# Substitutions in an antibody Fv against thioredoxin-1

The target is thioredoxin-1 from Inbricusvirus inbricus, or possibly one domain of it: MTREEFDNAVAVGPKLMVRFTASWCGPCKVYGPVFDEVLDKHPEVNTLVIDADSNKELCASLGVRGLPTTMRFENGALYSTKVGSLTAGQLETILAG

The starting Fv, numbered sequentially along each chain: VH: EVQLQQSGAELVRPGALVKLSCKASGFTDTSYYVHWVKQRPEQGLEWIGWILHGAGAYIYDPRFRGKASITADTSSNTAYLQLSSLTSEDAAVYYCATFNLFDPTSKDYWGQGTTLTVSA VL: DIQMTQSPSSLFASLGGKVTITCKASQDINNRLAWFQHKPGKGPRLLIHYASILQPGIPSRFSGSGSGRDYSFSISNLEPEDIATYYCLQNYLPMTFGGGTKLEIK

The two are predicted to dock like this:
């Protein structure tokens, strides 16, 4: 995924949650289902999932260094970045802010 | 020449799970977007989501999260659409397609469609 | 989500004539709009991308225009092969199709 394609993907919408992950990432395997369960309760919020190993240049340009990483966008603006596995409560807090 | 070959028609029961496949051949690109599109009779086309084959990114329309799972097998150049907890609302023709509307030189390719029937 | 209002839902026209189909977006989509043709028993086909750019191999009697929220698609010199359903598609995420326009030719 190029940076231009990413910028277009996040350019529109009231809220977008981006999750960076990798197949070798143990914490990502536990976090993924928690993320999905929380976001299923928020049908107005878009989700984009990106494999970091297949998108290293994109991750570098975005400053993504650790996994899992969660970003919230709104209308192309980055509102928060959190590194590490998040709890359902932490995800709800990100979605509310 | 690029071709997308979809799996055959499916007849399934309500509540079941089905996995549809879309095999690409003739691609020279190492990565490409695979879209899934649903068509119910008289209701037009609905975009389900895409996966970036070979580069590990995906997104769904929120209306299909929890219903649909899009995956890919890079070794076989095959994308999959899995549909769970099937109801009569899921009975449709499902298309896979490759296109990139961010690239004006990108050619679109479509599979032949897979008919899914859900019978009680 | 960006809603696409496509009109008309169905259309009758004569051979050799011209038709125009419109799509209106619920917000500005900056020409991120494509037009597709869909015939029964086949997959769709991309005709126009970025509102007005004709795909290679598509006849010049197909055209697109518009900006902002308001987009138009026209077919001139109608031929029997143009009998199809036509859809606009906006290219932000999630992508959304217009409701479609069924074209019939007498």
């Amino acid at each position: 995924m190029t940076r231009e394609e990413f910028d277009n993907a996040v350019a529109v919408g009231p809220k977008l949650m981006v999750r960076f992950t990798a197949s070798w990432c143990g914490p990502c395997k536990v976090y993924g289902p928690v993320f999905d369960e929380v976001l299923d309760k928020h049908p107005e919020v878009n989700t984009l999932v990106i494999d970091a190993d297949s998108n290293k240049e994109l991750c570098a340009s975005l400053g993504v260094r650790g996994l899992p990483t969660t970003m919230r966008f709104e209308n192309g603006a980055l509102y928060s970045t959190k590194v590490g596995s998040l709890t359902a409560g932490q995800l709800e807090t990100i979605l509310a802010g | 020449e690029v071709q997308l070959q979809q799996s055959g028609a499916e007849l399934v029961r309500p509540g079941a799970l089905v996995k549809l496949s879309c095999k690409a051949s003739g691609f020279t690109d190492t990565s490409y977007y695979v879209h899934w599109v649903k068509q119910r009779p008289e209701q037009g086309l609905e975009w389900i989501g895409w996966i970036l084959h070979g580069a590990g990114a995906y997104i769904y329309d929120p209306r299909f999260r929890g219903k649909a799972s899009i995956t890919a097998d890079t070794s076989s150049n095959t994308a999959y659409l899995q549909l769970s907890s099937l109801t009569s609302e899921d009975a449709a023709v499902y298309y896979c397609a490759t296109f990139n509307l961010f690239d004006p030189t990108s050619k679109d390719y479509w599979g032949q469609g897979t008919t899914l029937t859900v019978s009680a | 989500d960006i809603q696409m209002t496509q009109s008309p839902s169905s259309l009758f026209a004569s051979l050799g004539g011209k038709v125009t189909i419109t799509c209106k977006a619920s917000q500005d989509i900056n020409n991120r709009l494509a037009w597709f043709q869909h015939k029964p028993g086949k997959g769709p086909r991309l005709l126009i991308h970025y509102a007005s750019i004709l795909q290679p191999g598509i006849p010049s009697r197909f055209s697109g225009s518009g900006s902002g929220r308001d987009y138009s698609f026209s077919i001139s010199n109608l031929e029997p092969e143009d009998i199809a359903t036509y859809y606009c598609l906006q290219n932000y995420l999630p992508m959304t199709f217009g409701g479609g326009t069924k074209l019939e030719i007498k």

All structures and binding outcomes here are computational predictions, and none has been measured.

## Step 1: Heavy-chain Tyr33Gly/Ala57Met

Heavy-chain Tyr33, in CDR-H1, hydrogen-bonds to and lies against Glu5 on a target helix, while Ala57, in CDR-H2, touches target Ile50. Replacing both is predicted to destabilize the complex severely, and no reliable binding mode emerges. Glycine removes the aromatic ring and methionine adds bulk beside a target strand, so either could be responsible.

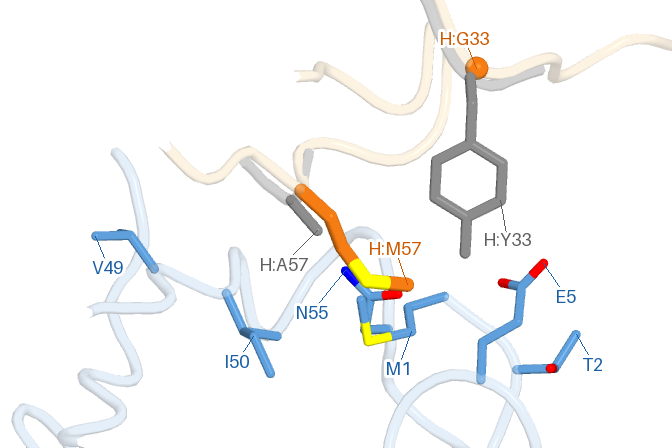
Heavy-chain Tyr33Gly/Ala57Met near target Met1, Glu5 and Ile50, with old side chains gray, new ones orange and target residues blue. Dashes in these pictures mark polar contacts in a single prediction; a bond that most other predictions lack is treated as absent in the text.

## Step 2: Heavy-chain Ala55Ser and light-chain Leu93Trp

The backbone of heavy-chain Ala55, in CDR-H2, hydrogen-bonds to target Asn55. Light-chain Leu93, in CDR-L3, rests on target Ala9 and makes a backbone hydrogen bond to Asn46. The variant underperforms badly in silico, with no dependable placement on the target. Tryptophan may be too large for the leucine's space, but its effect cannot be separated from the serine's.

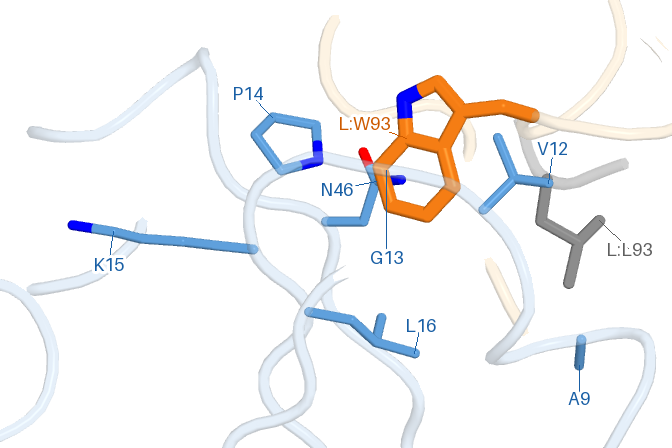
Light-chain Leu93Trp, overlaid on the parent's pose, near target Ala9, Val12 and Asn46.

## Step 3: Light-chain Gln27Leu/Tyr92His

Light-chain Gln27, in CDR-L1, only grazes target Val12, while Tyr92, in CDR-L3, covers Ala11 and Val12. With both replaced, the modelled interaction is essentially unchanged. Leu27 now sits against Val12, and His92 keeps Val12 but loses Ala11, so a small gain may offset a small loss. The parent sequence is retained.

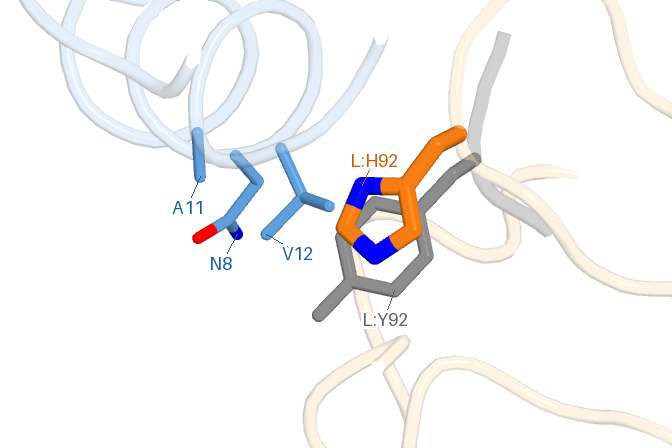
Light-chain Tyr92His beside target Asn8, Ala11 and Val12.

## Step 4: Heavy-chain Tyr33His

Histidine replaces the heavy-chain tyrosine that contacts target Glu5. The modelled interaction gets much weaker, and the Fv has no credible pose. Although histidine is aromatic and can donate a hydrogen bond, it is shorter and may not reproduce tyrosine's reach or packing.

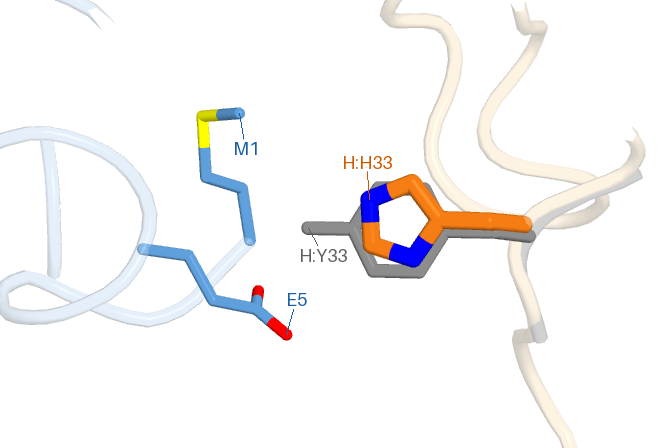
Heavy-chain Tyr33His with target Met1 and Glu5.

## Step 5: Heavy-chain Ala55His

Heavy-chain Ala55, which meets target Asn55 through its backbone, receives an imidazole ring. This substitution is predicted to destabilize the complex. His55 preserves the backbone bond and adds contact with target Ser54, so the contacts alone do not explain the decline. A larger side chain may strain this part of the loop.

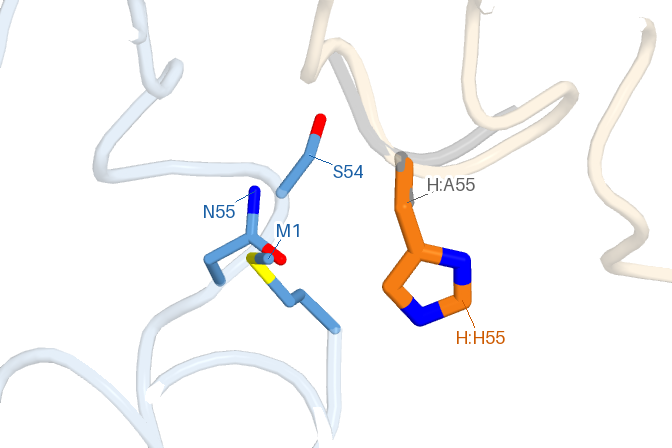
Heavy-chain Ala55His near target Met1, Ser54 and Asn55.

## Step 6: Light-chain Pro94Val

Light-chain Pro94, in CDR-L3, only brushes target Asn46. The valine variant underperforms the parent sequence in silico. Its backbone hydrogen-bonds to Asn46, but the pose shifts. In the heavy chain, Ser31 replaces Tyr33 on target Glu5, Trp50 moves from target Met1 to Leu48, and Ala55 picks up Met1. Proline's rigidity may help set how the Fv sits.

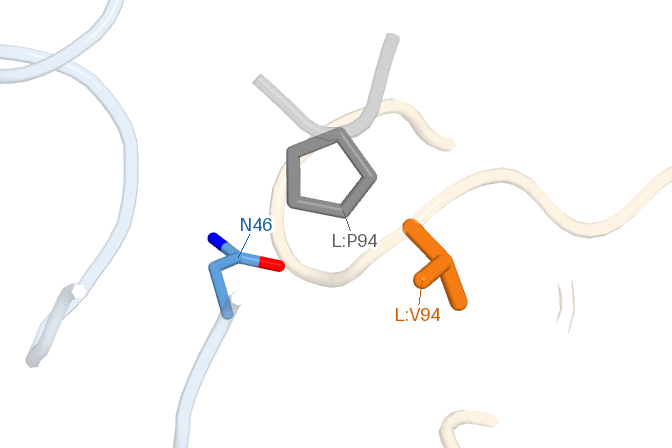
Light-chain Pro94Val beside target Asn46.

## Step 7: Heavy-chain Tyr33Met and light-chain Tyr92Lys

Flexible side chains replace the heavy-chain tyrosine on target Glu5 and the light-chain tyrosine on Ala11 and Val12. The modelled interaction gets far weaker, leaving no trustworthy pose. Methionine lacks tyrosine's hydroxyl, and lysine brings charge to a nonpolar patch, but this pair does not reveal which matters.

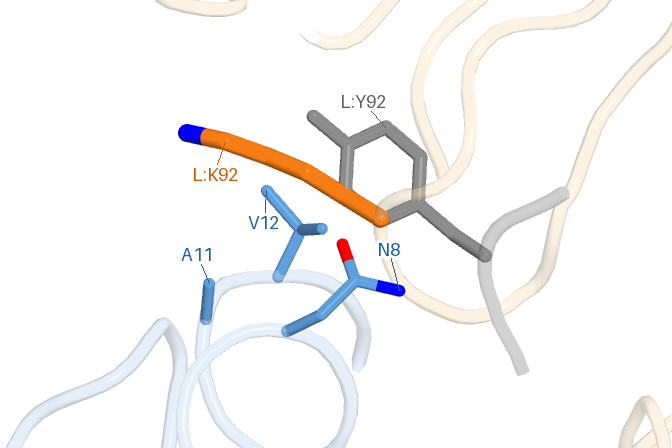
Light-chain Tyr92Lys near target Asn8, Ala11 and Val12.

## Step 8: Heavy-chain Ala55Asp

Aspartate puts a negative charge at heavy-chain position 55, whose backbone bonds to target Asn55. The substitution is predicted to destabilize the complex greatly, and the binding mode becomes uncertain. As with histidine, added size may be a problem, perhaps compounded by burying a charge near target Asp51.

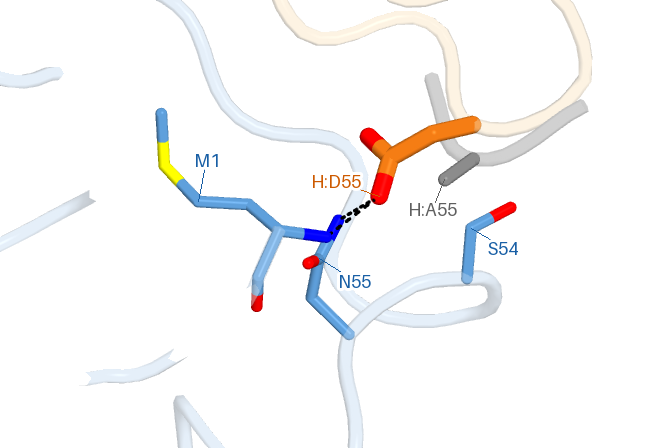
Heavy-chain Ala55Asp near target Met1, Ser54 and Asn55.

## Step 9: Heavy-chain Tyr33Lys

Lysine offers a positive charge where heavy-chain Tyr33 hydrogen-bonds to acidic target Glu5. It underperforms by a wide margin in silico and yields no reliable pose. An opposite charge apparently cannot make up for the ring's shape and packing.

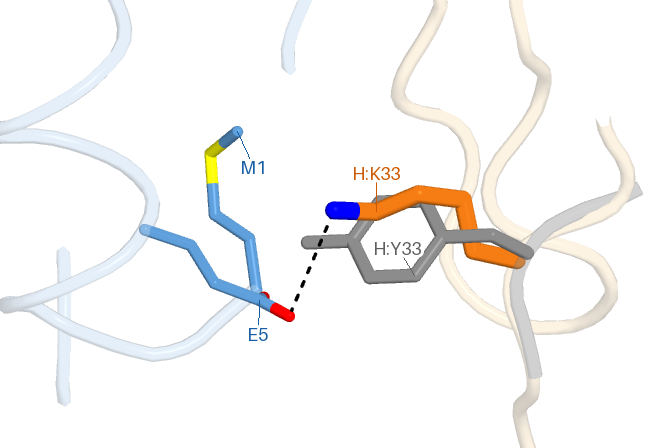
Heavy-chain Tyr33Lys with target Met1 and Glu5.

## Step 10: Heavy-chain Tyr33Ile

A branched hydrocarbon replaces the heavy-chain ring lying against target Glu5. The modelled interaction gets much weaker, with no convincing arrangement of the complex. Isoleucine is neither flat nor able to hydrogen-bond through its side chain, so hydrophobicity alone seems insufficient.

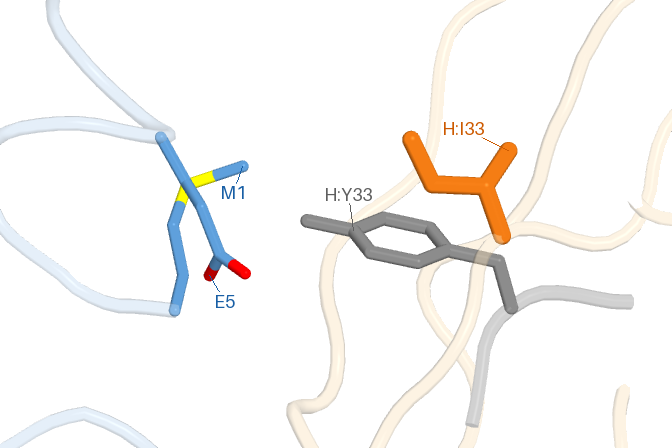
Heavy-chain Tyr33Ile with target Met1 and Glu5.

## Step 11: Heavy-chain Tyr33Met

Methionine now replaces heavy-chain Tyr33, the partner of target Glu5, with the light chain untouched. This is predicted to destabilize the complex severely, again without a dependable pose. It could therefore account for step 7 by itself. Every replacement tried here fares poorly, suggesting that the starting Fv needs tyrosine's combination of ring and hydroxyl.

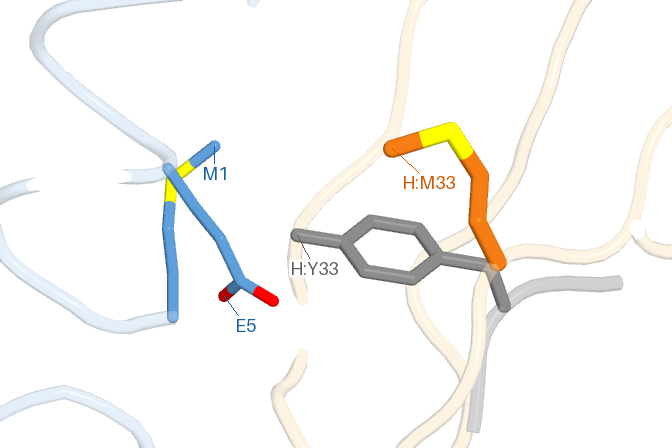
Heavy-chain Tyr33Met with target Met1 and Glu5.

## Step 12: Heavy-chain Ser31Lys and light-chain Tyr92Met

Heavy-chain Ser31, in CDR-H1, has no persistent target contact, while light-chain Tyr92 covers target Ala11 and Val12. The pair strongly outperforms the parent sequence in silico and is carried forward.

Lys31 forms a salt bridge with target Glu5, and Met92 stays on Val12. Elsewhere in the heavy chain, Ala55 and Ala57 reach target Met1 as Trp50 leaves it, and framework Arg65 gains a salt bridge with target Asp40. Tyr33 leaves Glu5, so that contact is dispensable in this setting. Charge pairing and a flexible nonpolar side chain on Val12 may both help, but neither substitution is tested alone.

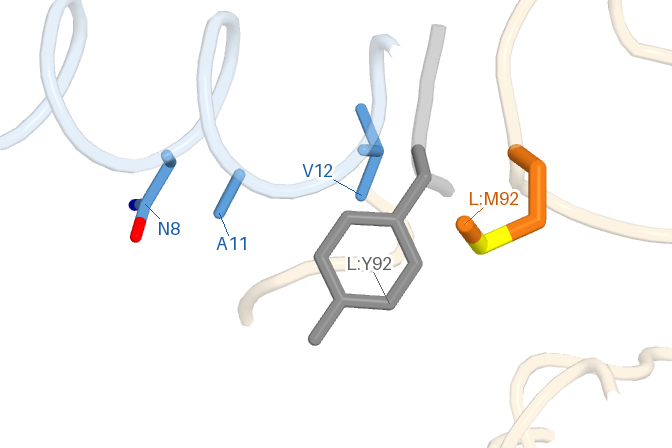
Light-chain Tyr92Met beside target Asn8, Ala11 and Val12.

## Step 13: Heavy-chain Ala55Gly

In the new parent sequence, heavy-chain Ala55 touches target Met1 and retains its backbone bond to Asn55. With glycine, the modelled interaction gets stronger, and the substitution is kept. Gly55 adds a hydrogen bond between its backbone and that of Met1, and neighboring Gly56 also bonds to target Asn55. Removing the methyl probably lets the loop settle closer, consistent with the poorer results for histidine and aspartate.

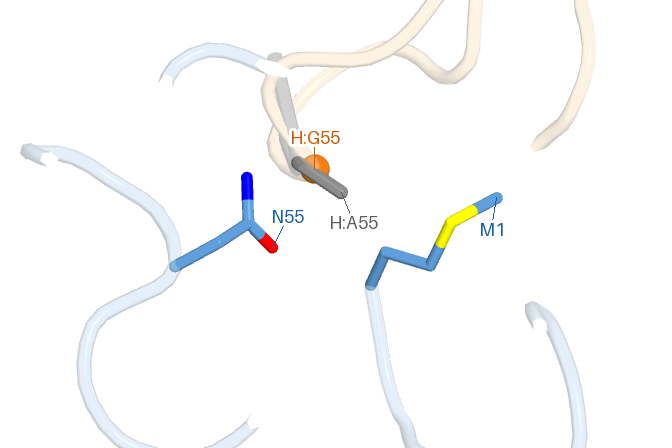
Heavy-chain Ala55Gly with target Met1 and Asn55.

## Step 14: Heavy-chain Ile59Gln

Heavy-chain Ile59, in CDR-H2, lies against Thr47 and Leu48 on a target strand. Glutamine is predicted to destabilize the complex substantially. It hydrogen-bonds to the Thr47 backbone but gives up the packing. Heavy-chain Tyr33 returns to target Glu5 and Trp50 reaches Leu48, while Gly56 loses Asn55, Ala57 loses Met1 and Phe102 loses Val12. A polar bond seems a poor exchange for nonpolar contact here.

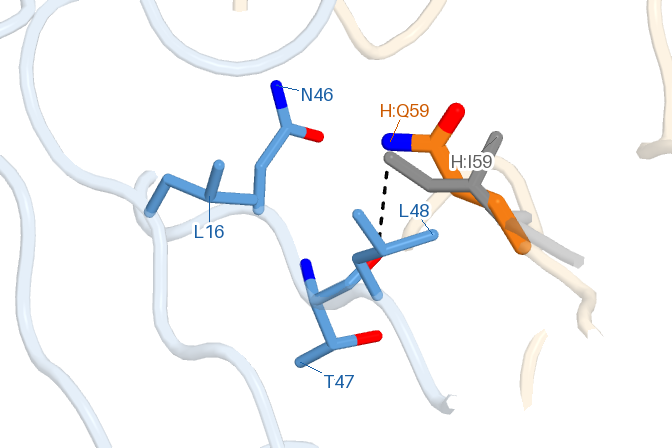
Heavy-chain Ile59Gln near target Leu16, Asn46, Thr47 and Leu48.

## Step 15: Heavy-chain Phe102Asn

Heavy-chain Phe102, in CDR-H3, spans Asn8 and Val12 on the target helix. The asparagine variant falls far short in silico. Asn102 touches and hydrogen-bonds to Asn8 but no longer reaches Val12. Light-chain Leu93 also loses its backbone bond with Val12, and heavy-chain Gly56 and Ala57 lose target Asn55 and Met1, respectively. The large nonpolar ring probably helps seat the surrounding loops.

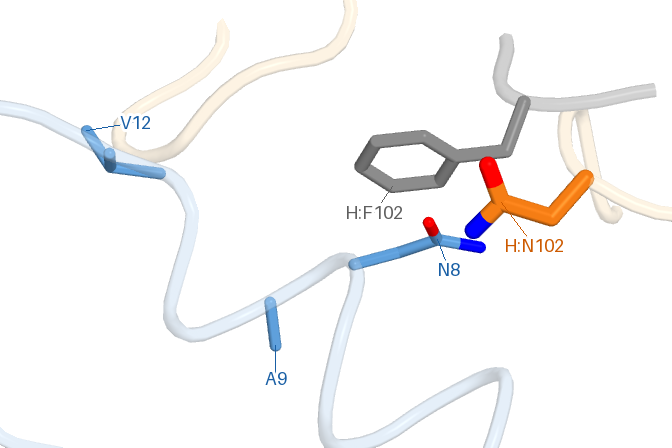
Heavy-chain Phe102Asn beside target Asn8, Ala9 and Val12.

## Step 16: Heavy-chain Tyr58Arg

Heavy-chain Tyr58, in CDR-H2, rests on target Val49, and their backbones hydrogen-bond. With arginine, the modelled interaction gets much weaker. Both contacts survive, but the new positive charge lies close to target Arg19, making repulsion the likely cause.

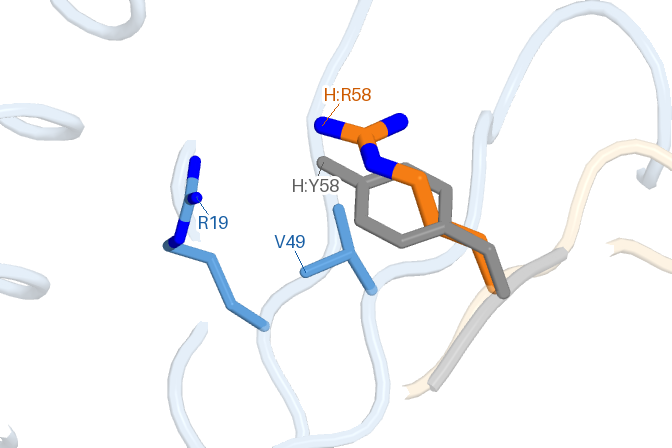
Heavy-chain Tyr58Arg with target Arg19 and Val49.

## Step 17: Heavy-chain Asp29Phe

Heavy-chain Asp29, in CDR-H1, has no lasting contact with the target. Phenylalanine is predicted to stabilize the complex and is retained. It makes no lasting contact either, but heavy-chain Trp50 gains target Leu48, Leu52 gains Glu5 and His53 gains Met1, while Gly55 loses its bond to Asn55. The effect is presumably indirect: antibodies often bury a hydrophobic residue here, which could support CDR-H1 and neighboring CDR-H2.

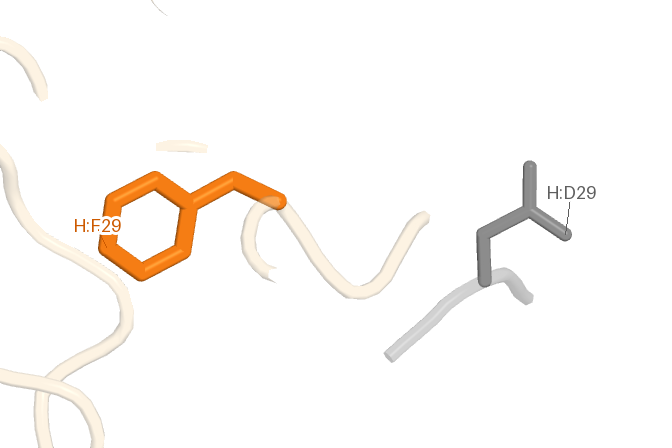
Heavy-chain Asp29Phe, with the earlier binder overlaid on the variant's pose and no target residue near enough to draw.

## What the target wants from a binder

The best design combines heavy-chain Asp29Phe/Ser31Lys/Ala55Gly with light-chain Tyr92Met. It far outperforms the starting Fv in silico, and its interface is predicted with confidence.

Final sequence: VH: EVQLQQSGAELVRPGALVKLSCKASGFTFTKYYVHWVKQRPEQGLEWIGWILHGGGAYIYDPRFRGKASITADTSSNTAYLQLSSLTSEDAAVYYCATFNLFDPTSKDYWGQGTTLTVSA VL: DIQMTQSPSSLFASLGGKVTITCKASQDINNRLAWFQHKPGKGPRLLIHYASILQPGIPSRFSGSGSGRDYSFSISNLEPEDIATYYCLQNMLPMTFGGGTKLEIK

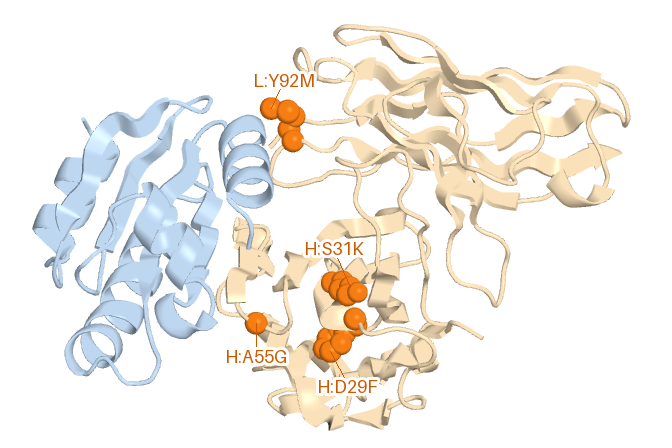
The final complex, with the target pale blue, the binder pale orange and the substituted side chains as orange spheres.

Along the target strand from Thr47 to Asp51, the predictions favor backbone pairing supported by uncharged packing. Heavy-chain Gly56 and Tyr58 supply the backbone bonds, while Trp50, Tyr58 and nonpolar Ile59 cover the side chains. Glycine is preferred at heavy-chain position 55. Nearby, framework Arg65 pairs with target Asp40 and hydrogen-bonds to Thr47 and the backbones of Leu39, His42 and Val45.

Around target Val12, the predictions favor hydrophobic cover from heavy-chain Phe102 and light-chain Met92 and Leu93. At Met1 and Glu5, the final model uses packing by heavy-chain Leu52 and His53, with His53 hydrogen-bonding to Glu5. The Lys31 salt bridge from step 12 is not among the final contacts, so its lasting role is uncertain.

Away from direct contact, the predictions favor heavy-chain Phe29 and retaining Tyr33, although the tyrosine is tested only in the starting Fv. They also favor keeping light-chain Pro94. They disfavor bulk or negative charge at heavy-chain position 55, positive charge beside target Arg19, and trading the nonpolar packing of heavy-chain Ile59 or Phe102 for a hydrogen bond.